The nanobody in these examples covers a patch of strands and loops on a DUF2218 domain-containing protein from Phenylobacterium sp. All structures and binding outcomes here come from computation, not measurement.

Target sequence: MRSSSTIVTDHSHLYMAQLCHHFVDGAVAVLRDREGRIAFEAGEVYLRSSPVTLMILAQAPEPEALSVLEQTVEDQLRRLAEREPDLDVEWRRAPQPVDARP

Starting nanobody: QVQLVESGGGLVQPGGSLRLSCAASGFTADGAIMGWFRQDPGKEREFVAALRWSSGRAAYADSVKGRFTISRDNAKNTLYLQMNNPKPEDTAVYYCARLLDYDDVDDRDNYGYWGQGTQVTVSS

This is the structural model for those sequences.
Amino acid sequence: MRSSSTIVTDHSHLYMAQLCHHFVDGAVAVLRDREGRIAFEAGEVYLRSSPVTLMILAQAPEPEALSVLEQTVEDQLRRLAEREPDLDVEWRRAPQPVDARP
Amino acid sequence: QVQLVESGGGLVQPGGSLRLSCAASGFTADGAIMGWFRQDPGKEREFVAALRWSSGRAAYADSVKGRFTISRDNAKNTLYLQMNNPKPEDTAVYYCARLLDYDDVDDRDNYGYWGQGTQVTVSS
Repeated sequence: MRSSSTIVTDHSHLYMAQLCHHFVDGAVAVLRDREGRIAFEAGEVYLRSSPVTLMILAQAPEPEALSVLEQTVEDQLRRLAEREPDLDVEWRRAPQPVDARP
Repeated sequence: QVQLVESGGGLVQPGGSLRLSCAASGFTADGAIMGWFRQDPGKEREFVAALRWSSGRAAYADSVKGRFTISRDNAKNTLYLQMNNPKPEDTAVYYCARLLDYDDVDDRDNYGYWGQGTQVTVSS
């Protein structure tokens, strides 16, 4: 199961680096250039930054595990993003074929 | 159905200001990411700014940072681009658009709904 979030921010690279750095204790975190990866026991989180976008992709075998990954990463991102209060982190699960667009 | 209608374009002097509007209809903007692009004749549309509607969080192309501001008015369902200190290089047709493919917000190919554009001309 997969879930993604597209975050509009001009602090994308900073947030990605800080997320990877924060989770190094309980997980395997790799940060390279504009990409990051955090491997938890329950699943994986991939990050990519561009100058105006932070992309986060979470993968887990079960819906409950996926929800834990989503909340874990979102909670930490919100703590990091104190200069951007109410940062909008909306998760989109793998789209249904008929619901792929609005 | 979704419709985007730009207005507010025209002639402006360097160092002046101009505000563009994009009236949106046919959808609730909640959750949407919307952007402004611009186009010179014979060139591809170029990213100017994007905004997540729910939070008002915005990001900008380097060429307009500090001069342009994207904003929105929930009550009017309208997106704005405030253009301060415009330069002759800002002369273009300006388009508003709604993100369709939720990936990089500065990539025009990820946008699905476009207005018809409004001309901005900065006198030299």

Residues are numbered sequentially along each chain, without an antibody numbering scheme. At the start, the binder's CDR2 lies near target T6, D88 and E90, while CDR3 reaches target T6, R48, V52, T53 and R92. Each mutant is made from and compared with the reference, the best design so far. Mutations always refer to the binder.

What happens when Y102D replaces an aromatic CDR3 residue with an acid?

Result: Y102D is predicted to strengthen binding and becomes the reference. The tyrosine packs against target T6 and R92, with a backbone hydrogen bond to T6. The aspartate lies along target S4, S5 and T6, hydrogen-bonds to S4 and T6, and forms a salt bridge with R92. A carboxylate seems well matched to these hydroxyls and the nearby positive charge. CDR2 also gains contacts, including a hydrogen bond from binder R57 to the backbone of target V8.

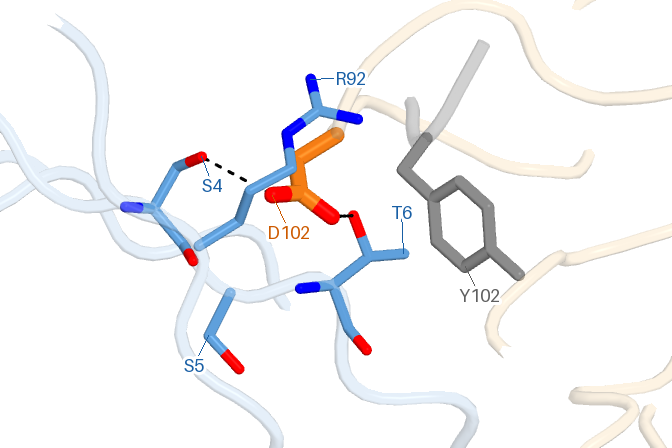
Y102D beside target S4, S5, T6 and R92, with the old side chain gray, the new one orange and target residues blue. Here and below, any dashes link polar atoms that lie close in one sampled model; a bond that most other predictions lack is treated as absent in the text.

How does the neighboring CDR3 mutation D101Y fare?

Result: The mutant underperforms in silico. Binder D101 forms a salt bridge with target R92, whereas the tyrosine only grazes target R101. Binder D102 also loses its hydrogen bond to target T6. Losing these polar interactions probably accounts for the decline.

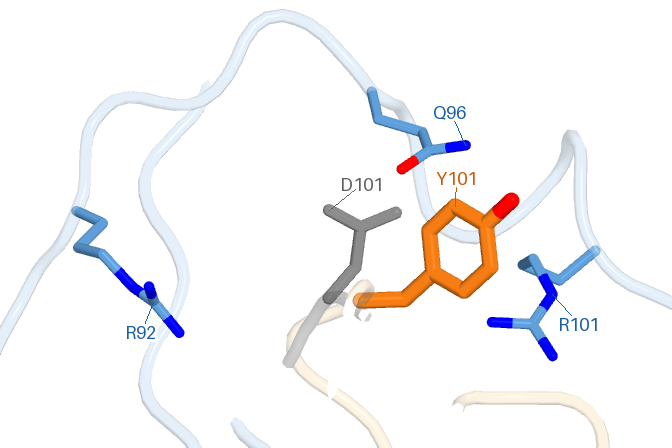
D101Y with target R92, Q96 and R101.

What does reversing a CDR3 charge with D104R do?

Result: D104R is predicted to weaken binding. The aspartate pairs with target R48 and rests on S50. The arginine packs against target S49 and S50 and hydrogen-bonds to the S49 backbone, but brings a positive charge close to R48. Repulsion plausibly outweighs the new contacts.

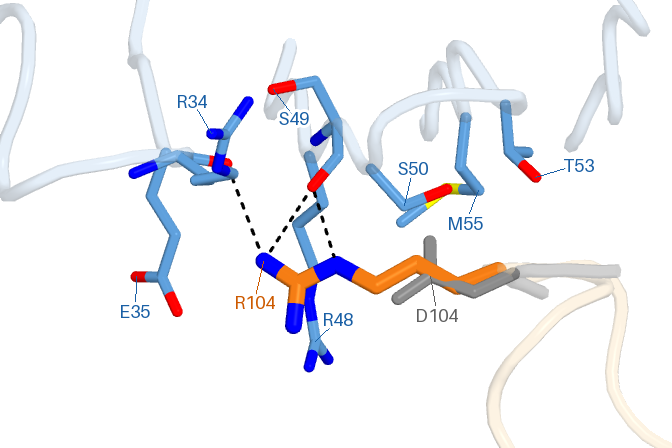
D104R among target R34, R48, S49 and S50.

What is the effect of V105L, a larger hydrophobic residue in CDR3?

Result: V105L is predicted to be neutral, so the valine stays. Both residues pack on target V52 and make a backbone hydrogen bond to T53. Leucine also reaches target T6, V8 and the rest of T53, so extra contact does not automatically bring a gain.

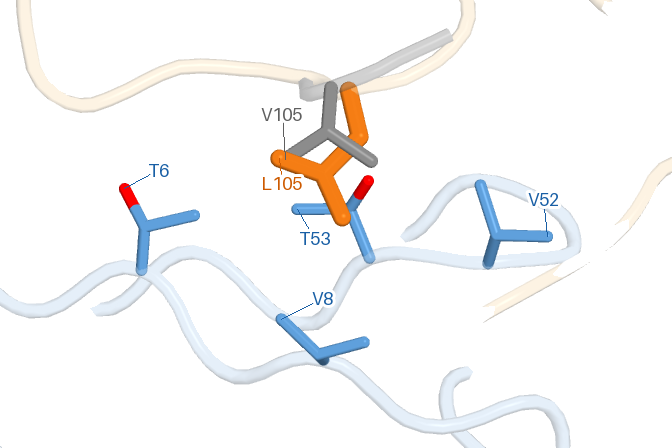
V105L with target T6, V8, V52 and T53.

How does D102W compare with the reference?

Result: The calculation disfavors it. Tryptophan spreads across target S5, T6, E90, W91 and R92, but gives up the aspartate's hydrogen bonds to S4 and T6 and its salt bridge with R92. Broad packing appears to be a poor substitute for polar pairing here.

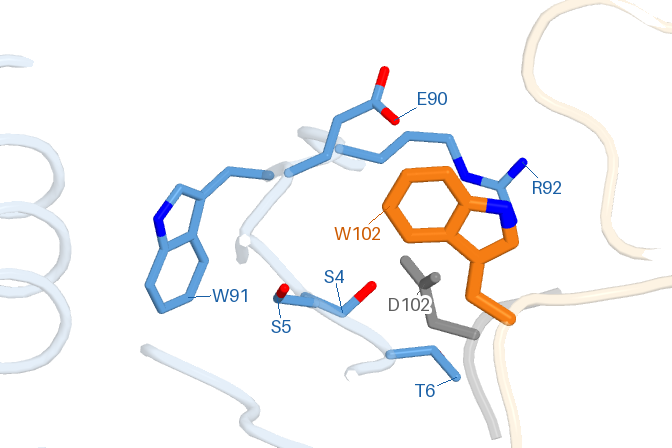
D102W with target S4, S5, T6, E90, W91 and R92.

What follows from I33P in CDR1?

Result: This is a predicted loss. Isoleucine and proline both pack on target T6, so the contacts do not explain it. Proline restricts the backbone and lacks an amide hydrogen, which might disturb the binder itself.

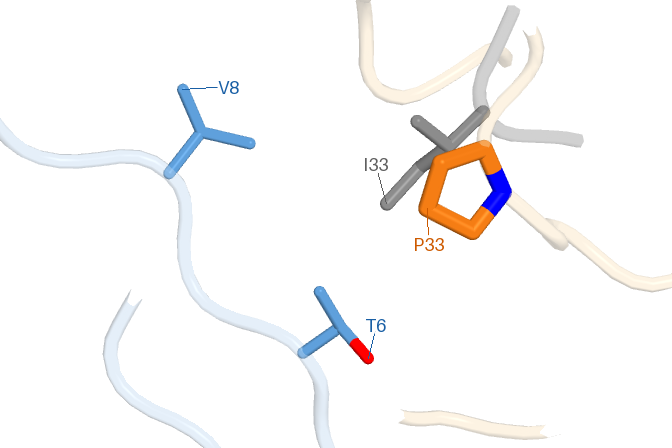
I33P near target T6 and V8.

What happens when D106L makes a CDR3 position nonpolar?

Result: D106L is predicted to be deleterious. Leucine keeps the packing on target V52 and adds P51, but cannot make the aspartate's hydrogen bond to S50, a likely cost. Nearby, binder D104 trades its salt bridge with target R48 for hydrogen bonds to S50 and T53.

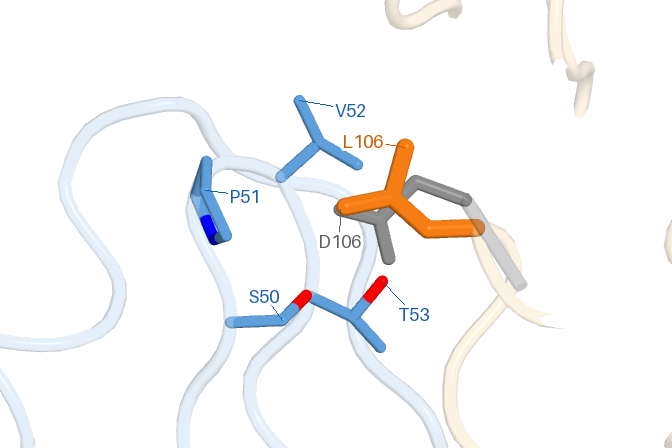
D106L beside target S50, P51, V52 and T53.

How does L100I, an exchange of isomers in CDR3, turn out?

Result: The mutant underperforms in silico. Leucine only brushes target R92, and isoleucine makes no consistent target contact. The salt bridge from binder D104 to target R48 disappears, suggesting an indirect effect on the shape of the loop.

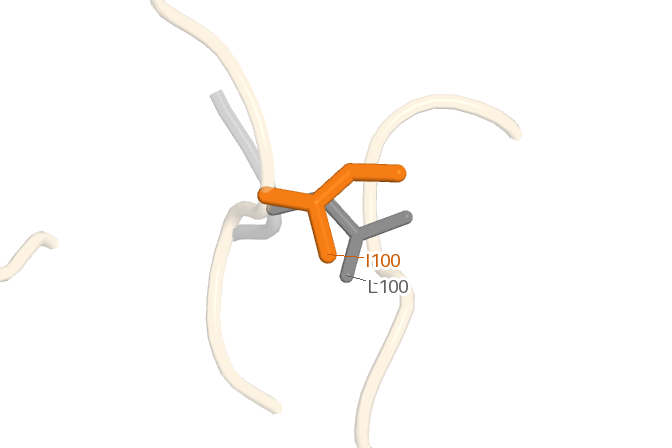
L100I, with no target residue close enough to be drawn.

What does R57H do in CDR2?

Result: It is predicted to weaken binding. Histidine keeps the arginine's hydrogen bond to the target V8 backbone and its packing on L87, but the salt bridge with E84 becomes a hydrogen bond. Binder R52 also loses its salt bridges with target D88 and E90. Histidine is mostly uncharged and probably complements this acidic area less well.

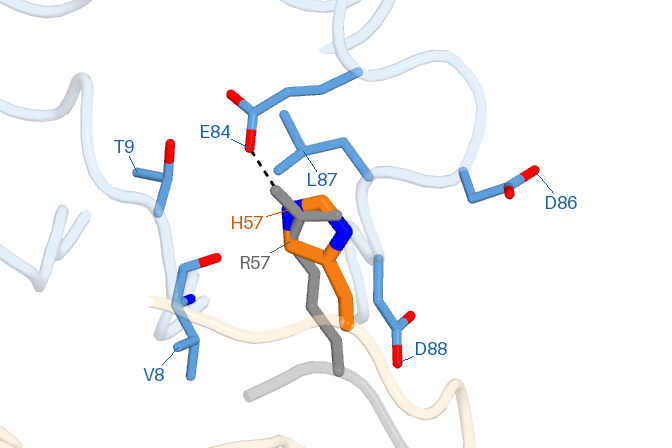
R57H with target V8, E84, D86, L87 and D88.

What comes of V105I in CDR3?

Result: V105I is predicted to be beneficial and joins Y102D in the reference. Isoleucine keeps the packing on target V52 and the backbone hydrogen bond to T53, and adds packing on V8 and T53. Leucine reaches these residues too without a gain, so shape may be decisive: isoleucine extends the side chain while keeping valine's branch next to the backbone.

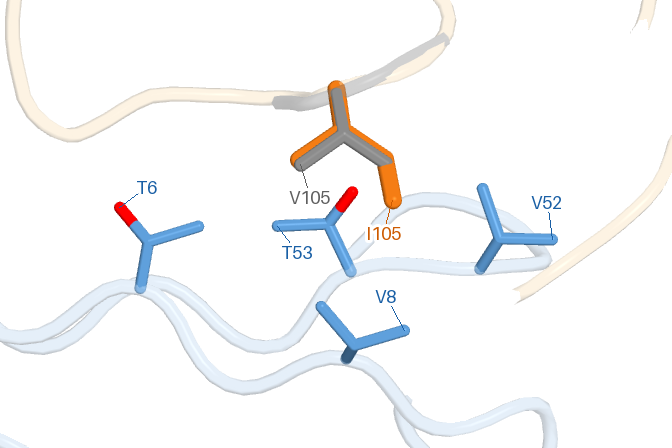
V105I with target T6, V8, V52 and T53.

How does the CDR2 charge reversal R57E fare?

Result: The predicted loss is large. In the current reference, binder R57 forms salt bridges with target E84 and D86, packs on V8 and L87, and hydrogen-bonds to the V8 backbone. The mutant cannot be placed reliably on the target, so its contacts are unknown. Repulsion between glutamate and the acidic loop is a reasonable guess.

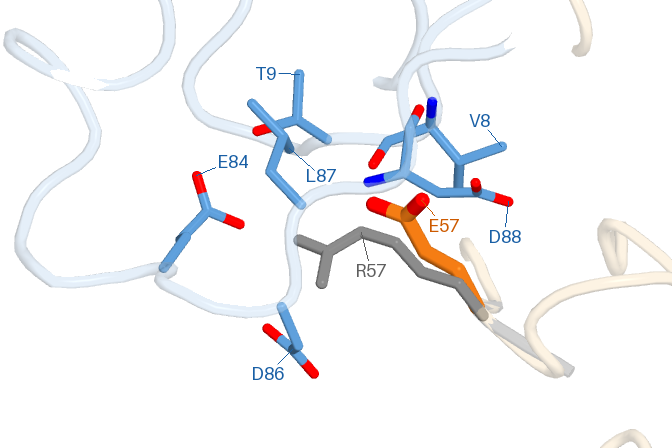
R57E laid onto the reference's pose, with target V8, E84, D86, L87 and D88.

What is the effect of removing a CDR2 methyl group with A58G?

Result: The calculation is essentially indifferent, and alanine is retained. Either residue makes only glancing contact with target V8. Binder R57 stops packing on target V8, with no evident penalty.

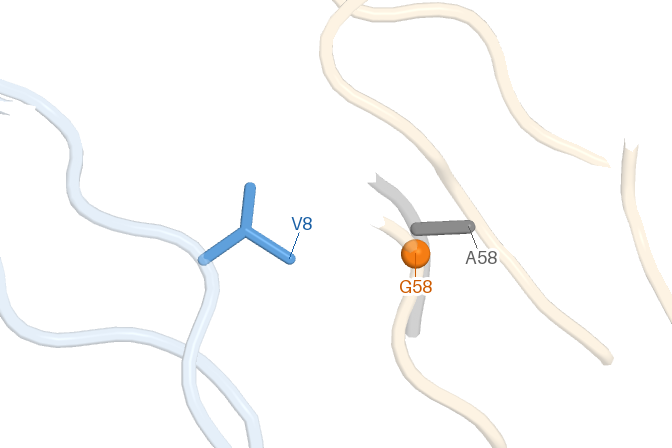
A58G near target V8.

What happens with D103R in CDR3?

Result: D103R is strongly disfavored by the calculation. The backbone hydrogen bond to target T6 survives, but the salt bridge with R48 is lost. That charge pair is probably important, although a reversal cannot separate lost attraction from the cost of adding a positive charge.

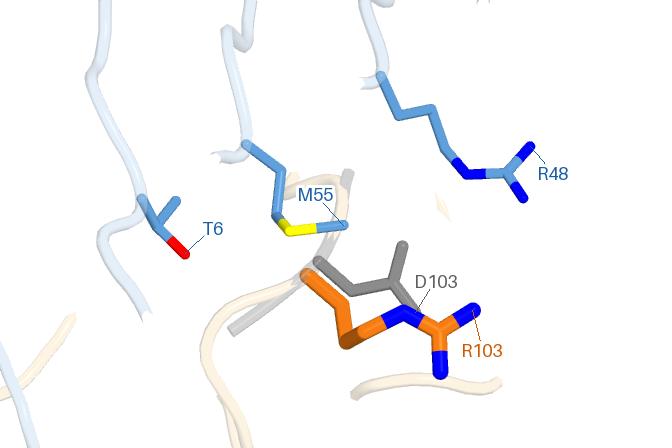
D103R with target T6, R48 and M55.

How does L100I behave now that the reference carries I105?

Result: Here it is predicted to weaken binding greatly. Neither side chain touches the target consistently, yet binder D102 loses its packing on target S4, S5 and T6. Both tests suggest that binder L100 helps position the CDR3 residues that do make contact.

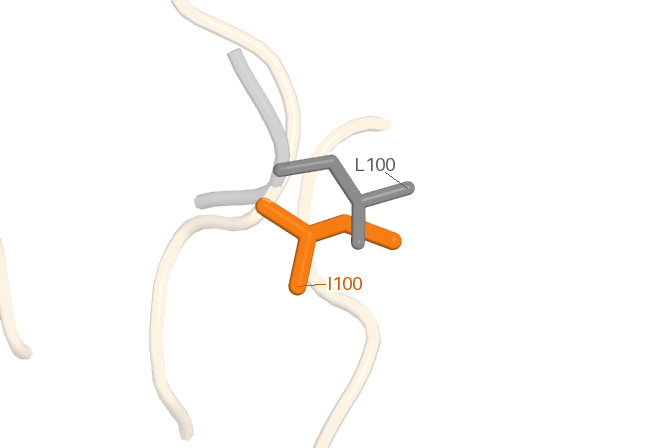
L100I in the I105 background, with no target residue close enough to be drawn.

What does an aromatic ring do in CDR2, as in R57Y?

Result: The mutant underperforms badly in silico. Tyrosine packs on target V8, E84 and L87 and hydrogen-bonds to E84, but lacks the salt bridges with E84 and D86 and the hydrogen bond to the V8 backbone. All three replacements point to a preference for a long, positively charged side chain.

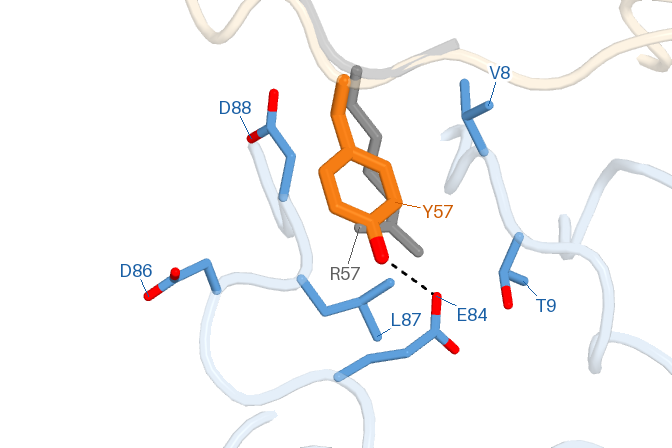
R57Y with target V8, E84, D86, L87 and D88.

How does L99F, at the start of CDR3, compare?

Result: L99F is predicted to be strongly deleterious. Phenylalanine packs on target T6, which leucine hardly reaches. However, binder D102 loses its hydrogen bond and packing with target S4, and framework residue K65 loses a salt bridge with target D10. The bulkier ring may shift the binder's seating.

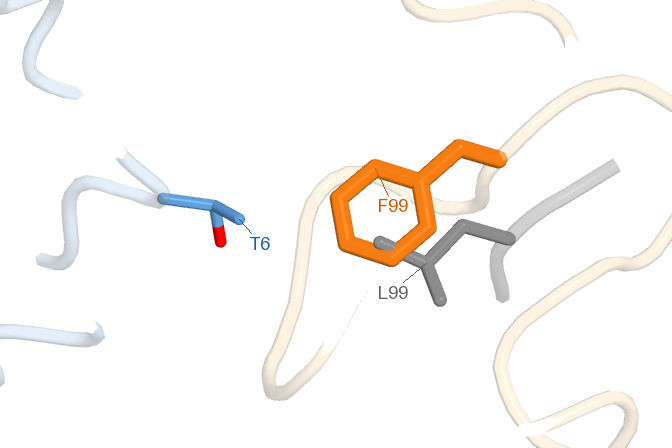
L99F near target T6.

What happens if D102Y restores the starting residue?

Result: A large loss is predicted. Tyrosine offers a backbone hydrogen bond to target T6 and packing on R92, but not the aspartate's bond to S4 or its salt bridge with R92. Binder S54 and D103 also lose hydrogen bonds to target E90 and T6, respectively. This again suggests that a small acid suits the site better than a ring.

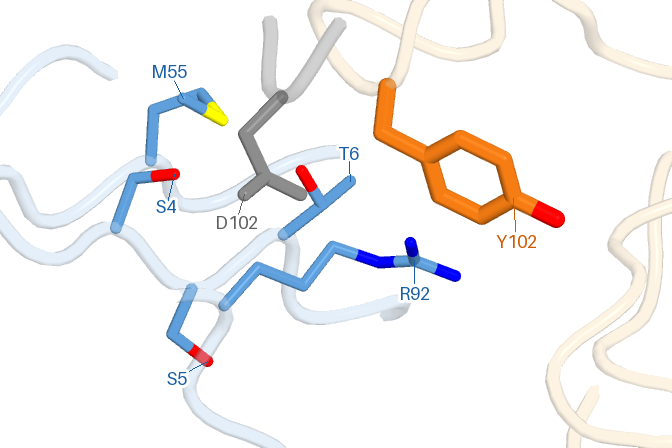
D102Y with target S4, S5, T6 and R92.

How does the small, polar replacement D106S fare in CDR3?

Result: It is disfavored by the calculation. Serine only skims target S50, V52 and T53, losing the hydrogen bond to S50 and the packing on V52. As with D106L, binder D104 turns from target R48 toward S50 and T53. Both replacements lose the bond from position 106 to target S50, which may be their shared weakness.

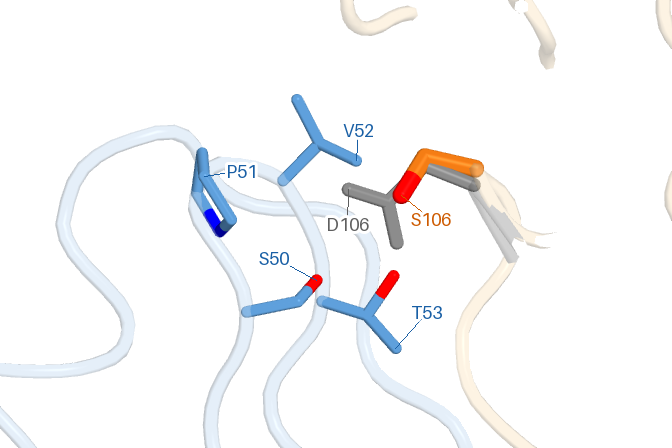
D106S beside target S50, P51, V52 and T53.

What does D104L do by exchanging a CDR3 acid for a hydrophobic residue?

Result: D104L is a predicted gain and becomes the reference. The aspartate forms salt bridges with target R34 and R48 and rests on S50. Leucine gives up both bridges but packs against target R48, S49, S50 and T53, while binder D103 still pairs with R48. Uncharged packing seems worth more here than another acid, and it avoids the like charge that D104R introduces.

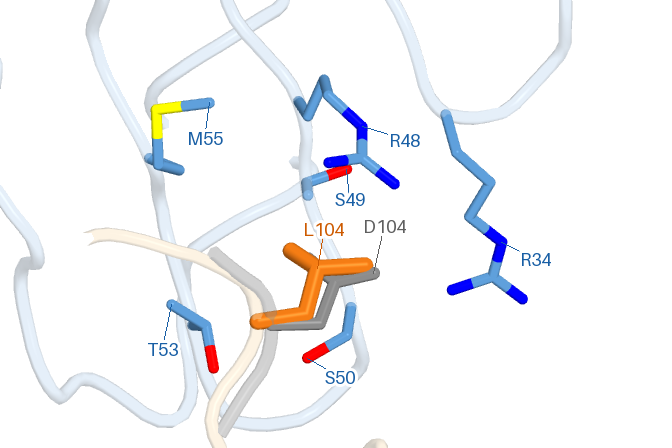
D104L among target R34, R48, S49, S50 and T53.

The best design overall carries Y102D, D104L and V105I. It far outperforms the starting nanobody in silico, and its interface is predicted with confidence.

Final nanobody: QVQLVESGGGLVQPGGSLRLSCAASGFTADGAIMGWFRQDPGKEREFVAALRWSSGRAAYADSVKGRFTISRDNAKNTLYLQMNNPKPEDTAVYYCARLLDDDLIDDRDNYGYWGQGTQVTVSS

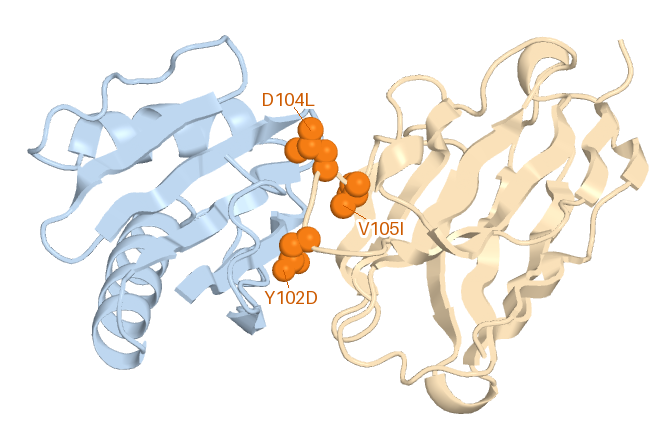
The final complex, with the target pale blue, the binder pale orange and the side chains that differ from the start as orange spheres.

On this target, the predictions favor a CDR3 that combines well-placed acids with aliphatic packing. They favor aspartate at binder position 102 for target S4, T6 and R92, at 103 for R48, and at 106 for S50, along with keeping binder D101. In between, leucine at 104 covers target R48 through S50 and T53, and isoleucine at 105 fits against V8, V52 and T53. In CDR2, arginine is favored at 57, facing target E84 and D86. Binder R52, S54, S55, F47, A59 and K65 also make modelled contacts, though no mutant tests them.

The predictions argue against positive charge at binder 103 or 104, aromatic rings at 99, 101 or 102, proline at 33, and replacing R57. They also favor leaving L99 and L100 alone, since residues that scarcely touch the target may still hold the contacting loop in place.